# Side-chain swaps in a minibinder against a DUF4251 domain-containing protein

The target was a DUF4251 domain-containing protein from Flavobacteriales. Its site lay mainly on β-strands and adjoining loops, where nonpolar side chains sat among lysines and arginines.

Target sequence: MKALYKIFIFFSLFGFYKTVQAQNFHSSTTKVEYDHQSSVLNVTSRFLTNDLEQVVGEKISNKANFESKLKSYIGNRMVLSVNGVTLGVSYIGFQTNDKMTRVYLKAENVSKPTSISLKMTMLTDVFADQQNMISFDISGVRKSFTTSRGNETASLKL

Starting minibinder, 86 residues: MEFSNYNSFYDEDEYERLAEELLELLENGASEEEIKEFFSTLDDDDATFVFFYAMDGISDENYSEPLAEKFANKLASALLEFEEEQ

Predicted complex (target, then binder):
Amino acid sequence: MKALYKIFIFFSLFGFYKTVQAQNFHSSTTKVEYDHQSSVLNVTSRFLTNDLEQVVGEKISNKANFESKLKSYIGNRMVLSVNGVTLGVSYIGFQTNDKMTRVYLKAENVSKPTSISLKMTMLTDVFADQQNMISFDISGVRKSFTTSRGNETASLKL
Amino acid sequence: MEFSNYNSFYDEDEYERLAEELLELLENGASEEEIKEFFSTLDDDDATFVFFYAMDGISDENYSEPLAEKFANKLASALLEFEEEQ
């Protein structure tokens, strides 16, 4: 009886106190840039290193395993379309420090973009409050958007 | 194609200092436009790093939840505007 009573009170108080704790902000940035001269869309995403390690399930110091799992995690979480056509997007690599990790991707053979969209759901499967900030820089047109759970696609018509 | 090795190319102490300056601006009631002007003193890479350091700083400070959300939203909105105006 006493042991069960102590356990019940502890869980109730702990749950209440967690609802008043300071919040954590989960965000990312992604820039999609069109290079007219090479006909390449360059995609550069920036994530918090700790958040990325959590969703990938690997420490970034374990470079080869991290990169393999990162490629798998990206999957259909970053889907780029131009002029209504989904593009093949190639993973290039990543750079990291203790706080931030950059991930580089590209799409080649992109001519005359007149519309562009990015489905961006990185980290939203783990963090309900994830805000993915998207910036397009396409042929001199610059526009920014945010994707989140339930609002997964940023689109720009030129 | 040129791929740089990952190691810090950034002065972490400088980003921390700039993020603290940005938090002080927020605490002093800086408008979204004033925060955007702060980012405009930096190139795109530096502005993005300072943004993440400032967001981390908001989480570490003892702000009320509504105030922390207000600051975080103002930072995010200002960064998005800065990206549009580069």

The starting binder met the site chiefly through two helices. Helix 3 paired D44, D45 and D56 with basic target residues and laid F49, F51 and F52 on the strands. Helix 4 ran from target F25 past M133 to S144, while the binder's N-terminal loop touched target F94, Q95 and Y104.

In each round, a script applied swaps to the baseline, the best design up to that point. All structures, and all gains and losses in binding, were computational estimates rather than measurements.

## Round 1

Note on Y to Q at position 53 and L to R at position 80: predicted binding went down sharply. Binder Y53 had rested against target K99, and binder L80 against target M133 and S144. The variant could not be placed reliably, so its contacts were unknown. A charged arginine may have been a poor neighbour for methionine, but the two swaps were not separated. The starting design remained the baseline.

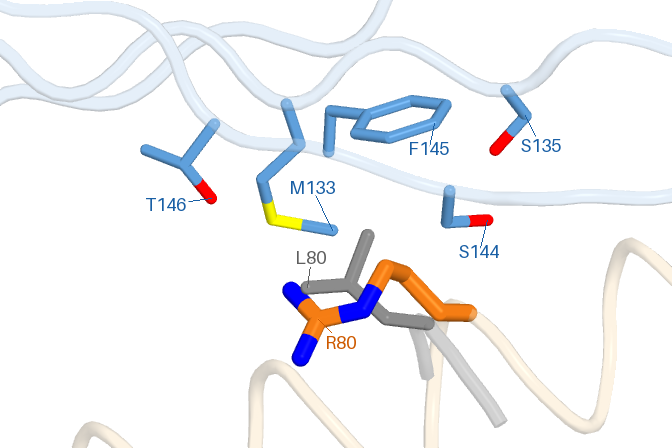
L to R at binder position 80 near target M133, S135 and S144, with the old side chain gray, the new one orange and target residues blue. Throughout, dashed lines are the polar contacts of just the one model drawn; the text goes by what most predictions agree on, which may be fewer bonds.

## Round 2

Introducing S to L at position 8 and E to A at position 84 was predicted to lower binding. Binder S8 had no stable contact, whereas L8 lay against target Q95, T96 and M100 and paired its backbone with that of T96. In helix 4, however, alanine gave up the packing of binder E84 on target K143 and S144 and its hydrogen bond to the S144 backbone. That loss may have outweighed the new loop contacts. Neither swap was kept.

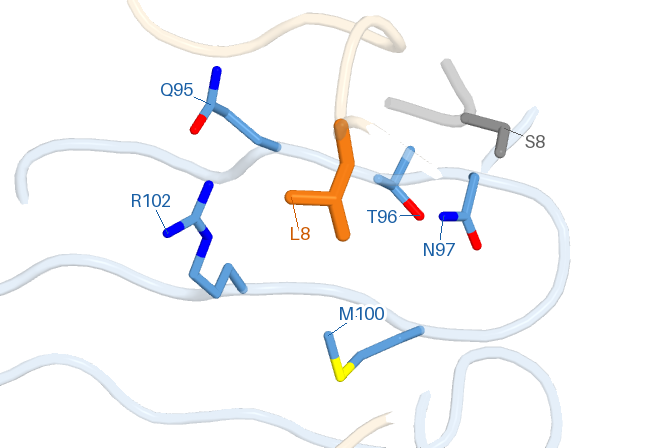
S to L at binder position 8, with target Q95, T96 and M100.

## Round 3

A to Y at position 68 and Q to D at position 86, compared with the baseline, produced much looser modelled binding. Binder A68 had touched only target F25; tyrosine also reached Q23 and N24 and hydrogen-bonded to the target backbone. Binder residue 86 kept its backbone bond to target R142, while binder E83 lost its salt bridge to target K31. These contacts did not explain so large a decline. The baseline stood.

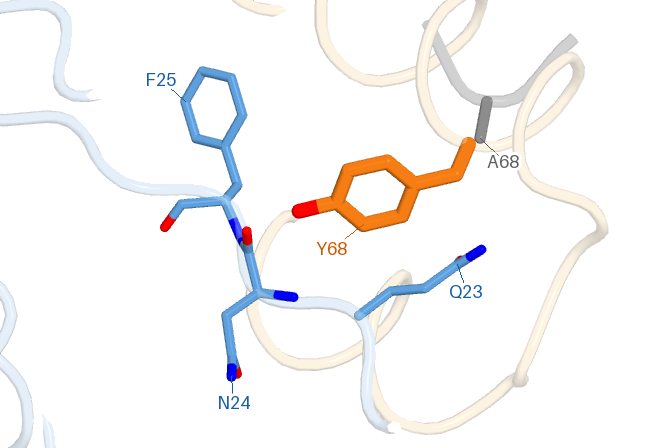
A to Y at binder position 68, with target Q23, N24 and F25.

## Round 4

Note on F to I at position 49 and A to R at position 72: computed binding fell steeply. Binder I49 still met target M100 and added K99, but R72 lost the contact that alanine had made with target F25. The binder shifted, and its A68 also left F25. A long, charged side chain plausibly did not fit where a methyl group had faced the aromatic ring. Both swaps were dropped.

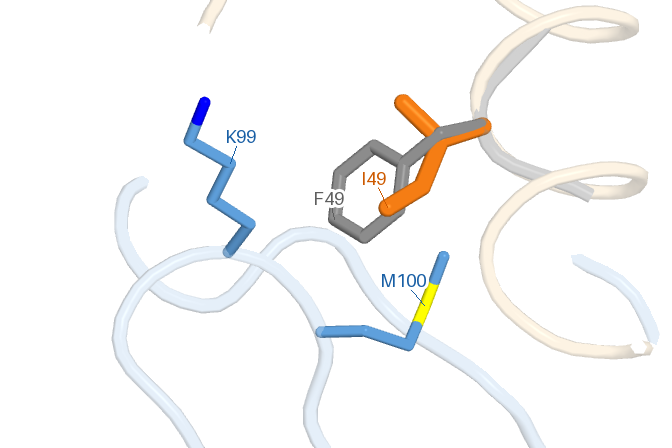
F to I at binder position 49, with target K99 and M100.

## Round 5

Introducing F to M at position 49 and F to T at position 52 greatly lowered predicted binding. Methionine preserved the contact with target M100. Binder F52 had spanned target S27, S28, T29, L48 and M100, but threonine reached only L48 and M100. The small polar side chain probably could not replace a broad ring across the strands, although position 49 may also have contributed. The baseline was unchanged.

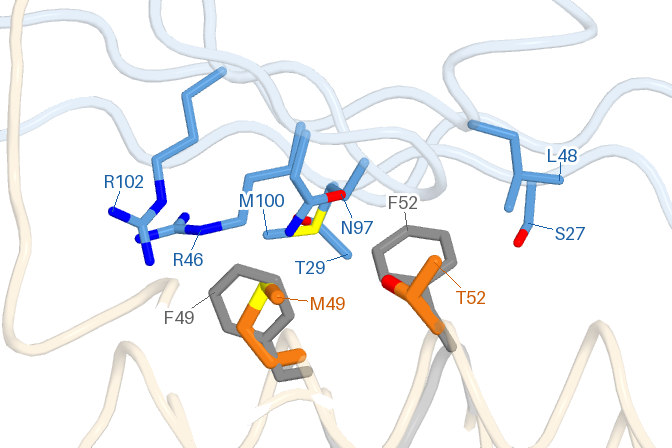
F to T at binder position 52 and F to M at position 49, with target S27, T29, L48 and M100.

## Round 6

N to T at position 5, L to S at position 80 and E to S at position 83 produced far looser predicted binding than the baseline. Binder N5 had only grazed the target, but L80 had covered target M133 and S144, and binder E83 had engaged target K31 and S135. No dependable pose emerged. Shortening both helix 4 side chains may have removed too much packing surface. The variant was discarded.

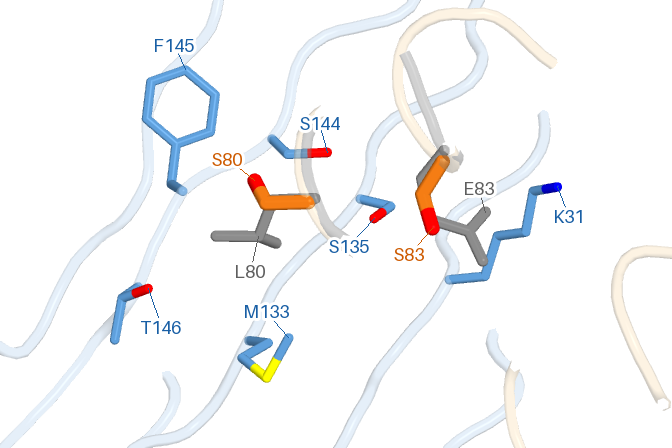
L to S at binder position 80 and E to S at position 83, with target K31, M133, S135 and S144.

## Round 7

Note on Y to I at position 6 and D to Y at position 45: expected binding dropped sharply. Binder Y6 had leaned on target Q95, and binder D45 had formed salt bridges with target R46 and R102. The variant's placement was uncertain. Neutral tyrosine could not offer those arginines a countercharge, a likely though unisolated cause. The starting design was retained.

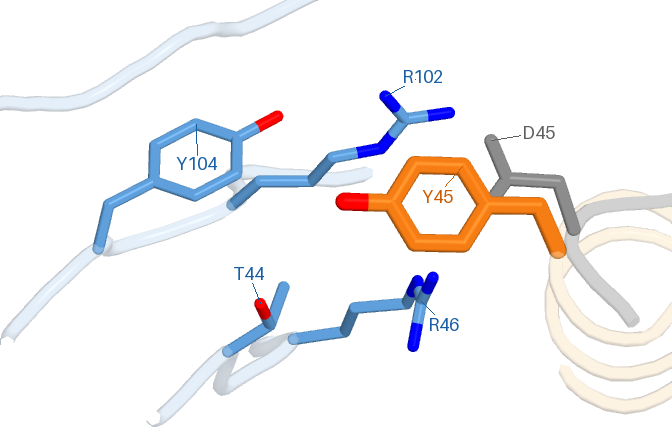
D to Y at binder position 45, with target R46, R102 and Y104.

## Round 8

Introducing S to L at position 8, D to E at position 44 and E to Q at position 69 was predicted to raise binding. Where serine had made no lasting contact, binder L8 settled against target Q95, T96, N97, M100 and R102, and its backbone hydrogen-bonded to T96 and N97. Nearby, binder S4 gained bonds to target K63 and E67, and binder N5 paired with the target T96 backbone. Binder E44 kept the salt bridge to target K31, and binder residue 69 still only brushed target F25.

Leucine may have anchored the loop along the target strand. It had drawn similar contacts in round 2, where binder E84 was lost at the same time, but it was never tested alone. All three swaps entered the new baseline.

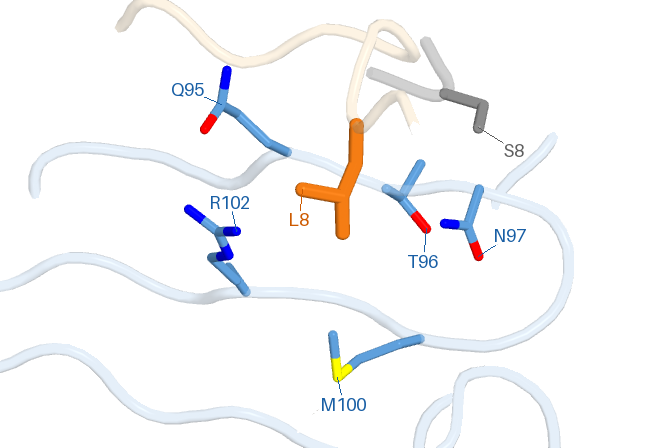
S to L at binder position 8, with target Q95, T96, N97, M100 and R102.

## Round 9

S to A at position 4 and F to K at position 52, compared with the new baseline, produced much looser computed binding. The binder adopted a different pose. Its A4, lacking a hydroxyl, lost the bonds to target E67 and F94, and its backbone bond moved from target K63 to Q95. Of the broad footprint of binder F52, lysine kept only target L48; a positive charge may have been unwelcome near target R46. Neither swap was carried forward.

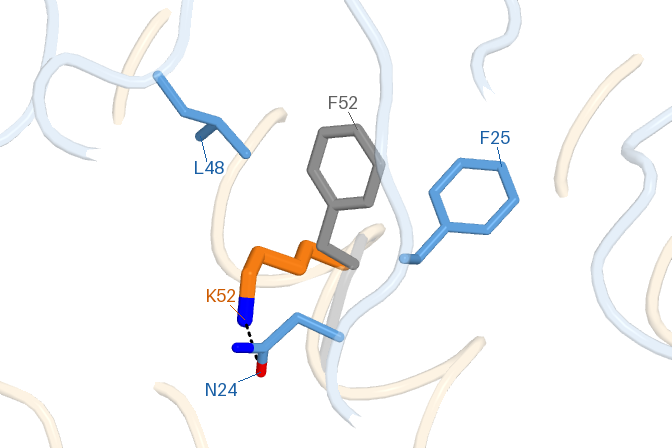
F to K at binder position 52, with target N24, F25 and L48.

## Round 10

Note on E to Y at position 65 and E to H at position 84: modelled binding went down substantially. Binder Y65 pressed against target Q23, which glutamate had hardly reached. Binder H84 kept the contacts with target K143 and S144 and added hydrogen bonds to R142 and S144. Elsewhere, binder L8 and L80 lost backbone bonds to target N97 and S144, respectively. These mixed changes left the size of the drop unexplained, and the baseline held.

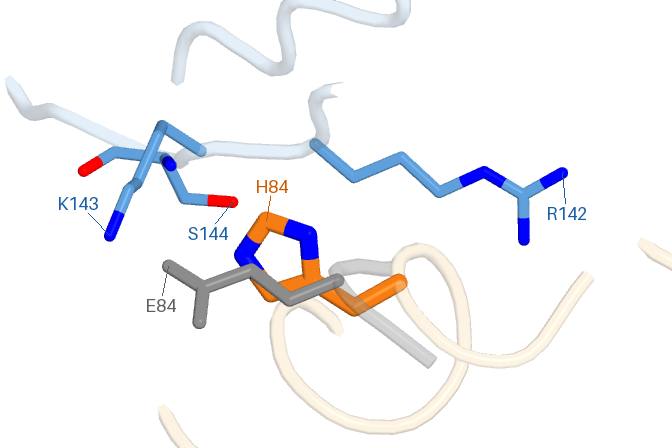
E to H at binder position 84, with target R142, K143 and S144.

## Round 11

Introducing Y to T at position 10, S to T at position 59 and A to L at position 72 lowered predicted binding. Binder T10 lost tyrosine's contact with target N97, and binder T59 lost serine's bond to the target Q23 backbone. Leucine still met target F25. Binder N5 and L8 also lost backbone bonds, suggesting that a looser loop outweighed new contacts along helix 3. The swaps were set aside.

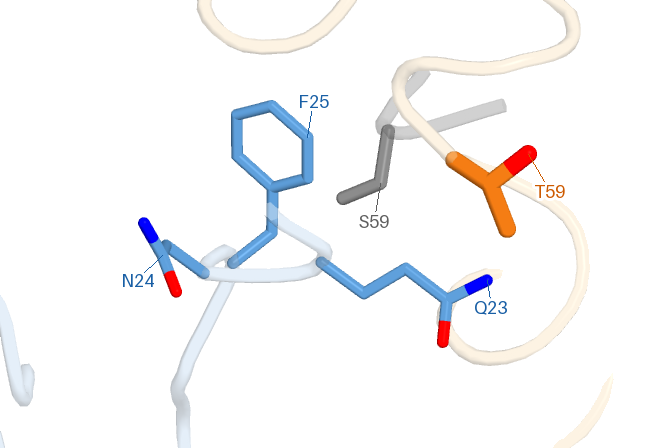
S to T at binder position 59, with target Q23, N24 and F25.

## Round 12

E to Y at position 2, F to H at position 49 and F to A at position 52 produced far looser predicted binding than the baseline. Binder Y2 removed a like-charge approach to target E67 and met K63 and F94. Binder H49 traded target M100 for N97, while binder A52 touched only target K99 and M100. The pose moved, and binder S4 lost its hydrogen bonds. Losing both phenyl rings probably outweighed any electrostatic relief. The baseline stayed.

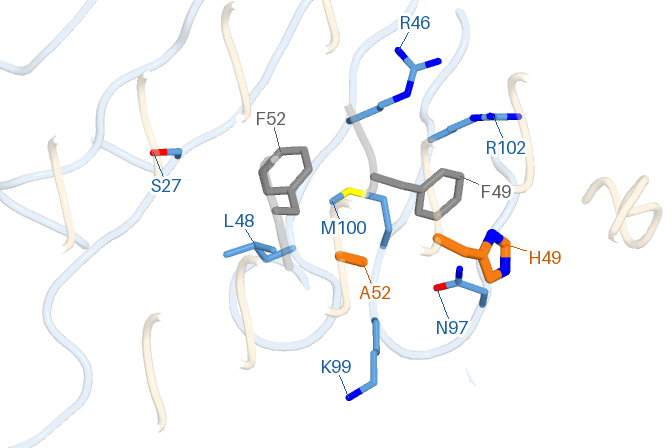
F to A at binder position 52 and F to H at position 49, with target L48, N97, K99 and M100.

## Round 13

Note on L to I at position 8 and E to D at position 84: computed binding went down. Binder D84 preserved glutamate's contacts and added a hydrogen bond to target S144. Binder I8 kept only target Q95, losing leucine's other packing and its backbone bonds to target T96 and N97. Isoleucine branches closer to the backbone, so shape may have mattered here as well as hydrophobicity. Neither swap was retained.

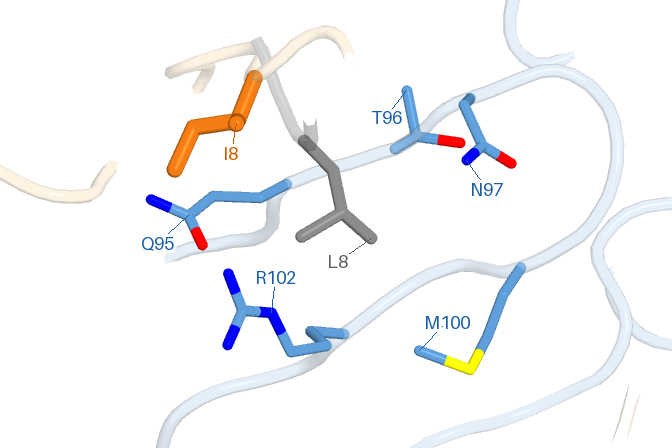
L to I at binder position 8, with target Q95, T96, N97 and M100.

## Round 14

Introducing L to V at position 8 and F to V at position 52 was predicted to lower binding greatly. Like isoleucine, binder V8 reached only target Q95, and binder S4 and N5 lost bonds to the target F94 backbone. Binder V52 held target L48 and M100 but not S28, T29 or R46. Both valines appeared too short to cover the original surfaces. The baseline was kept.

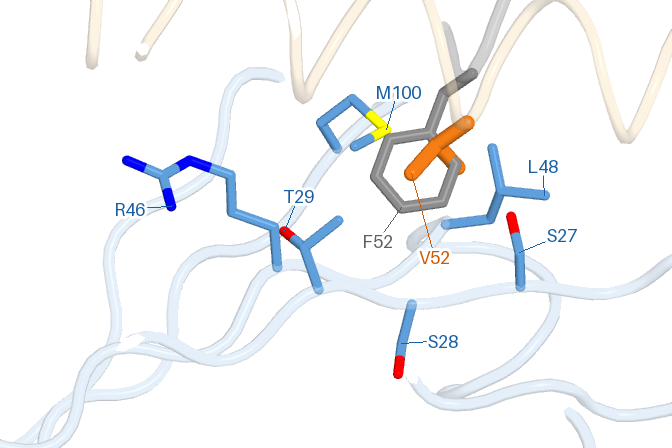
F to V at binder position 52, with target S28, T29, R46, L48 and M100.

## Round 15

L to V at position 8 and F to S at position 52, compared with the baseline, produced much looser modelled binding. This variant differed from the previous one only at binder position 52, and it had no trustworthy pose. Serine may have removed even the nonpolar contact that valine had kept with target L48 and M100. It was not carried forward.

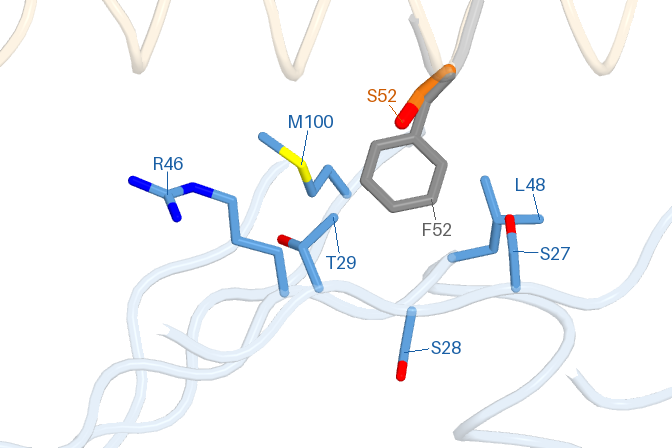
F to S at binder position 52, with target T29, R46, L48 and M100.

## Round 16

Note on D to E at position 56 and E to M at position 83: predicted binding went up. Binder E56 maintained the salt bridge to target K99 with a longer side chain. Binder M83 exchanged a salt bridge to target K31 for packing against T29 and S135, and helix 3 gained contacts with target N97, M100 and R102. Because binder E44 already paired with K31, a flexible nonpolar residue may have been more useful than a second acid. The swaps were not tested separately, and both joined the baseline.

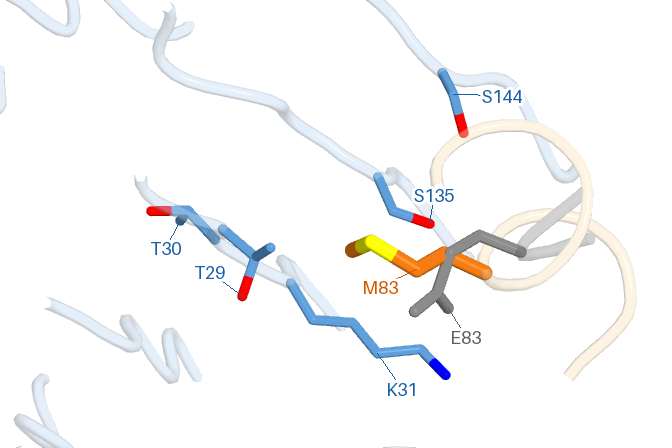
E to M at binder position 83, with target T29, K31 and S135.

## Round 17

Introducing E to R at position 44, F to V at position 51 and N to Y at position 73 sharply lowered expected binding. Binder E44 had paired with target K31, binder F51 had covered target S27 and M133, and binder N73 had no regular partner. The complex could not be modelled with confidence. Charge repulsion and the loss of a ring were both plausible causes. The baseline was unchanged.

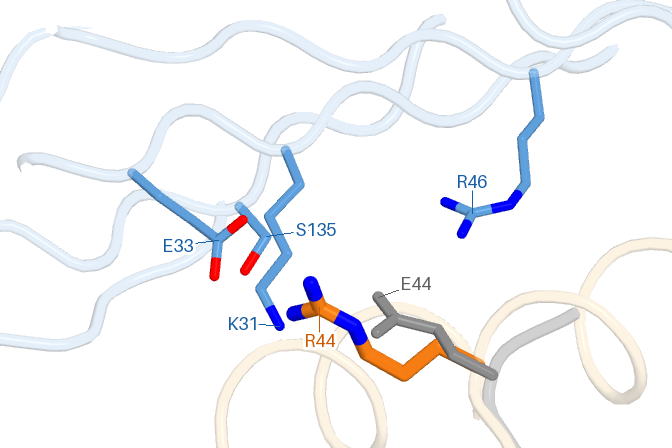
E to R at binder position 44, with target K31, E33 and R46.

## Round 18

E to K at position 44 and E to L at position 84 produced far looser predicted binding than the baseline. Binder K44 lost the salt bridge to target K31 and found no other partner. In an altered pose, binder L84 left target R142, K143 and S144 and only skimmed Y17 and Q21. Removing two acids that had faced basic residues probably helped dislodge the binder. Both swaps were rejected.

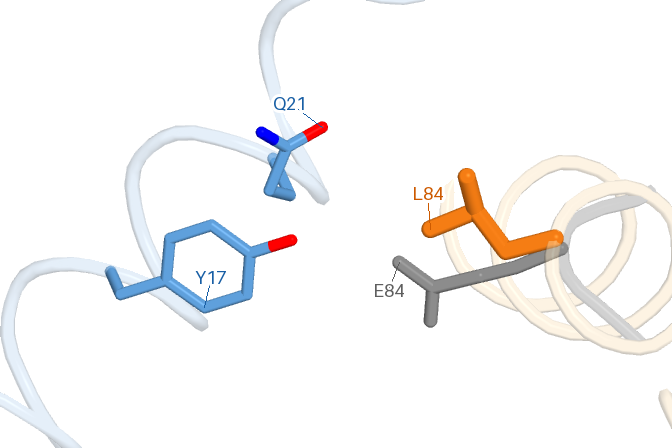
E to L at binder position 84, with target Y17 and Q21.

## Final design and target preferences

The best design came from round 16. It carried S to L at position 8, D to E at positions 44 and 56, E to Q at position 69 and E to M at position 83. It was predicted to bind better than the starting design, with a confidently modelled interface.

Final sequence: MEFSNYNLFYDEDEYERLAEELLELLENGASEEEIKEFFSTLDEDDATFVFFYAMEGISDENYSEPLAQKFANKLASALLEFMEEQ

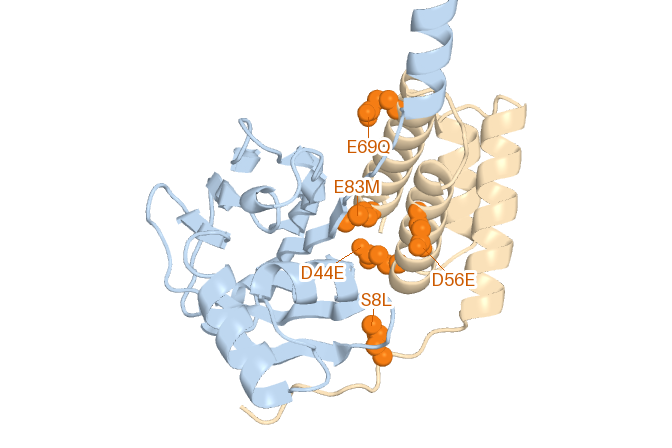
The whole final complex, with the target pale blue, the binder pale orange and side chains that differ from the start as orange spheres.

Because swaps came in groups, preferences at single positions remained inferences. On helix 3, the predictions favored phenylalanine at binder position 52, over target L48 and M100, flanked by binder F49 and F51. They also favored acids at binder positions 44, 45 and 56, facing target K31, the R46 and R102 pair, and K99, respectively.

In the N-terminal loop, the favored arrangement had leucine at position 8, with binder S4 and N5 hydrogen-bonding along target F94 to T96. On helix 4, it had alanines at 68 and 72 against target F25, leucine at 80 on target M133, methionine at 83 near target T29 and S135, and glutamate at 84 bonded to the target S144 backbone.

The predictions disfavored designs with a smaller or charged residue at binder position 52, a β-branched residue at 8, a positive charge at 44, a polar residue at 80 or added bulk at 68 and 72.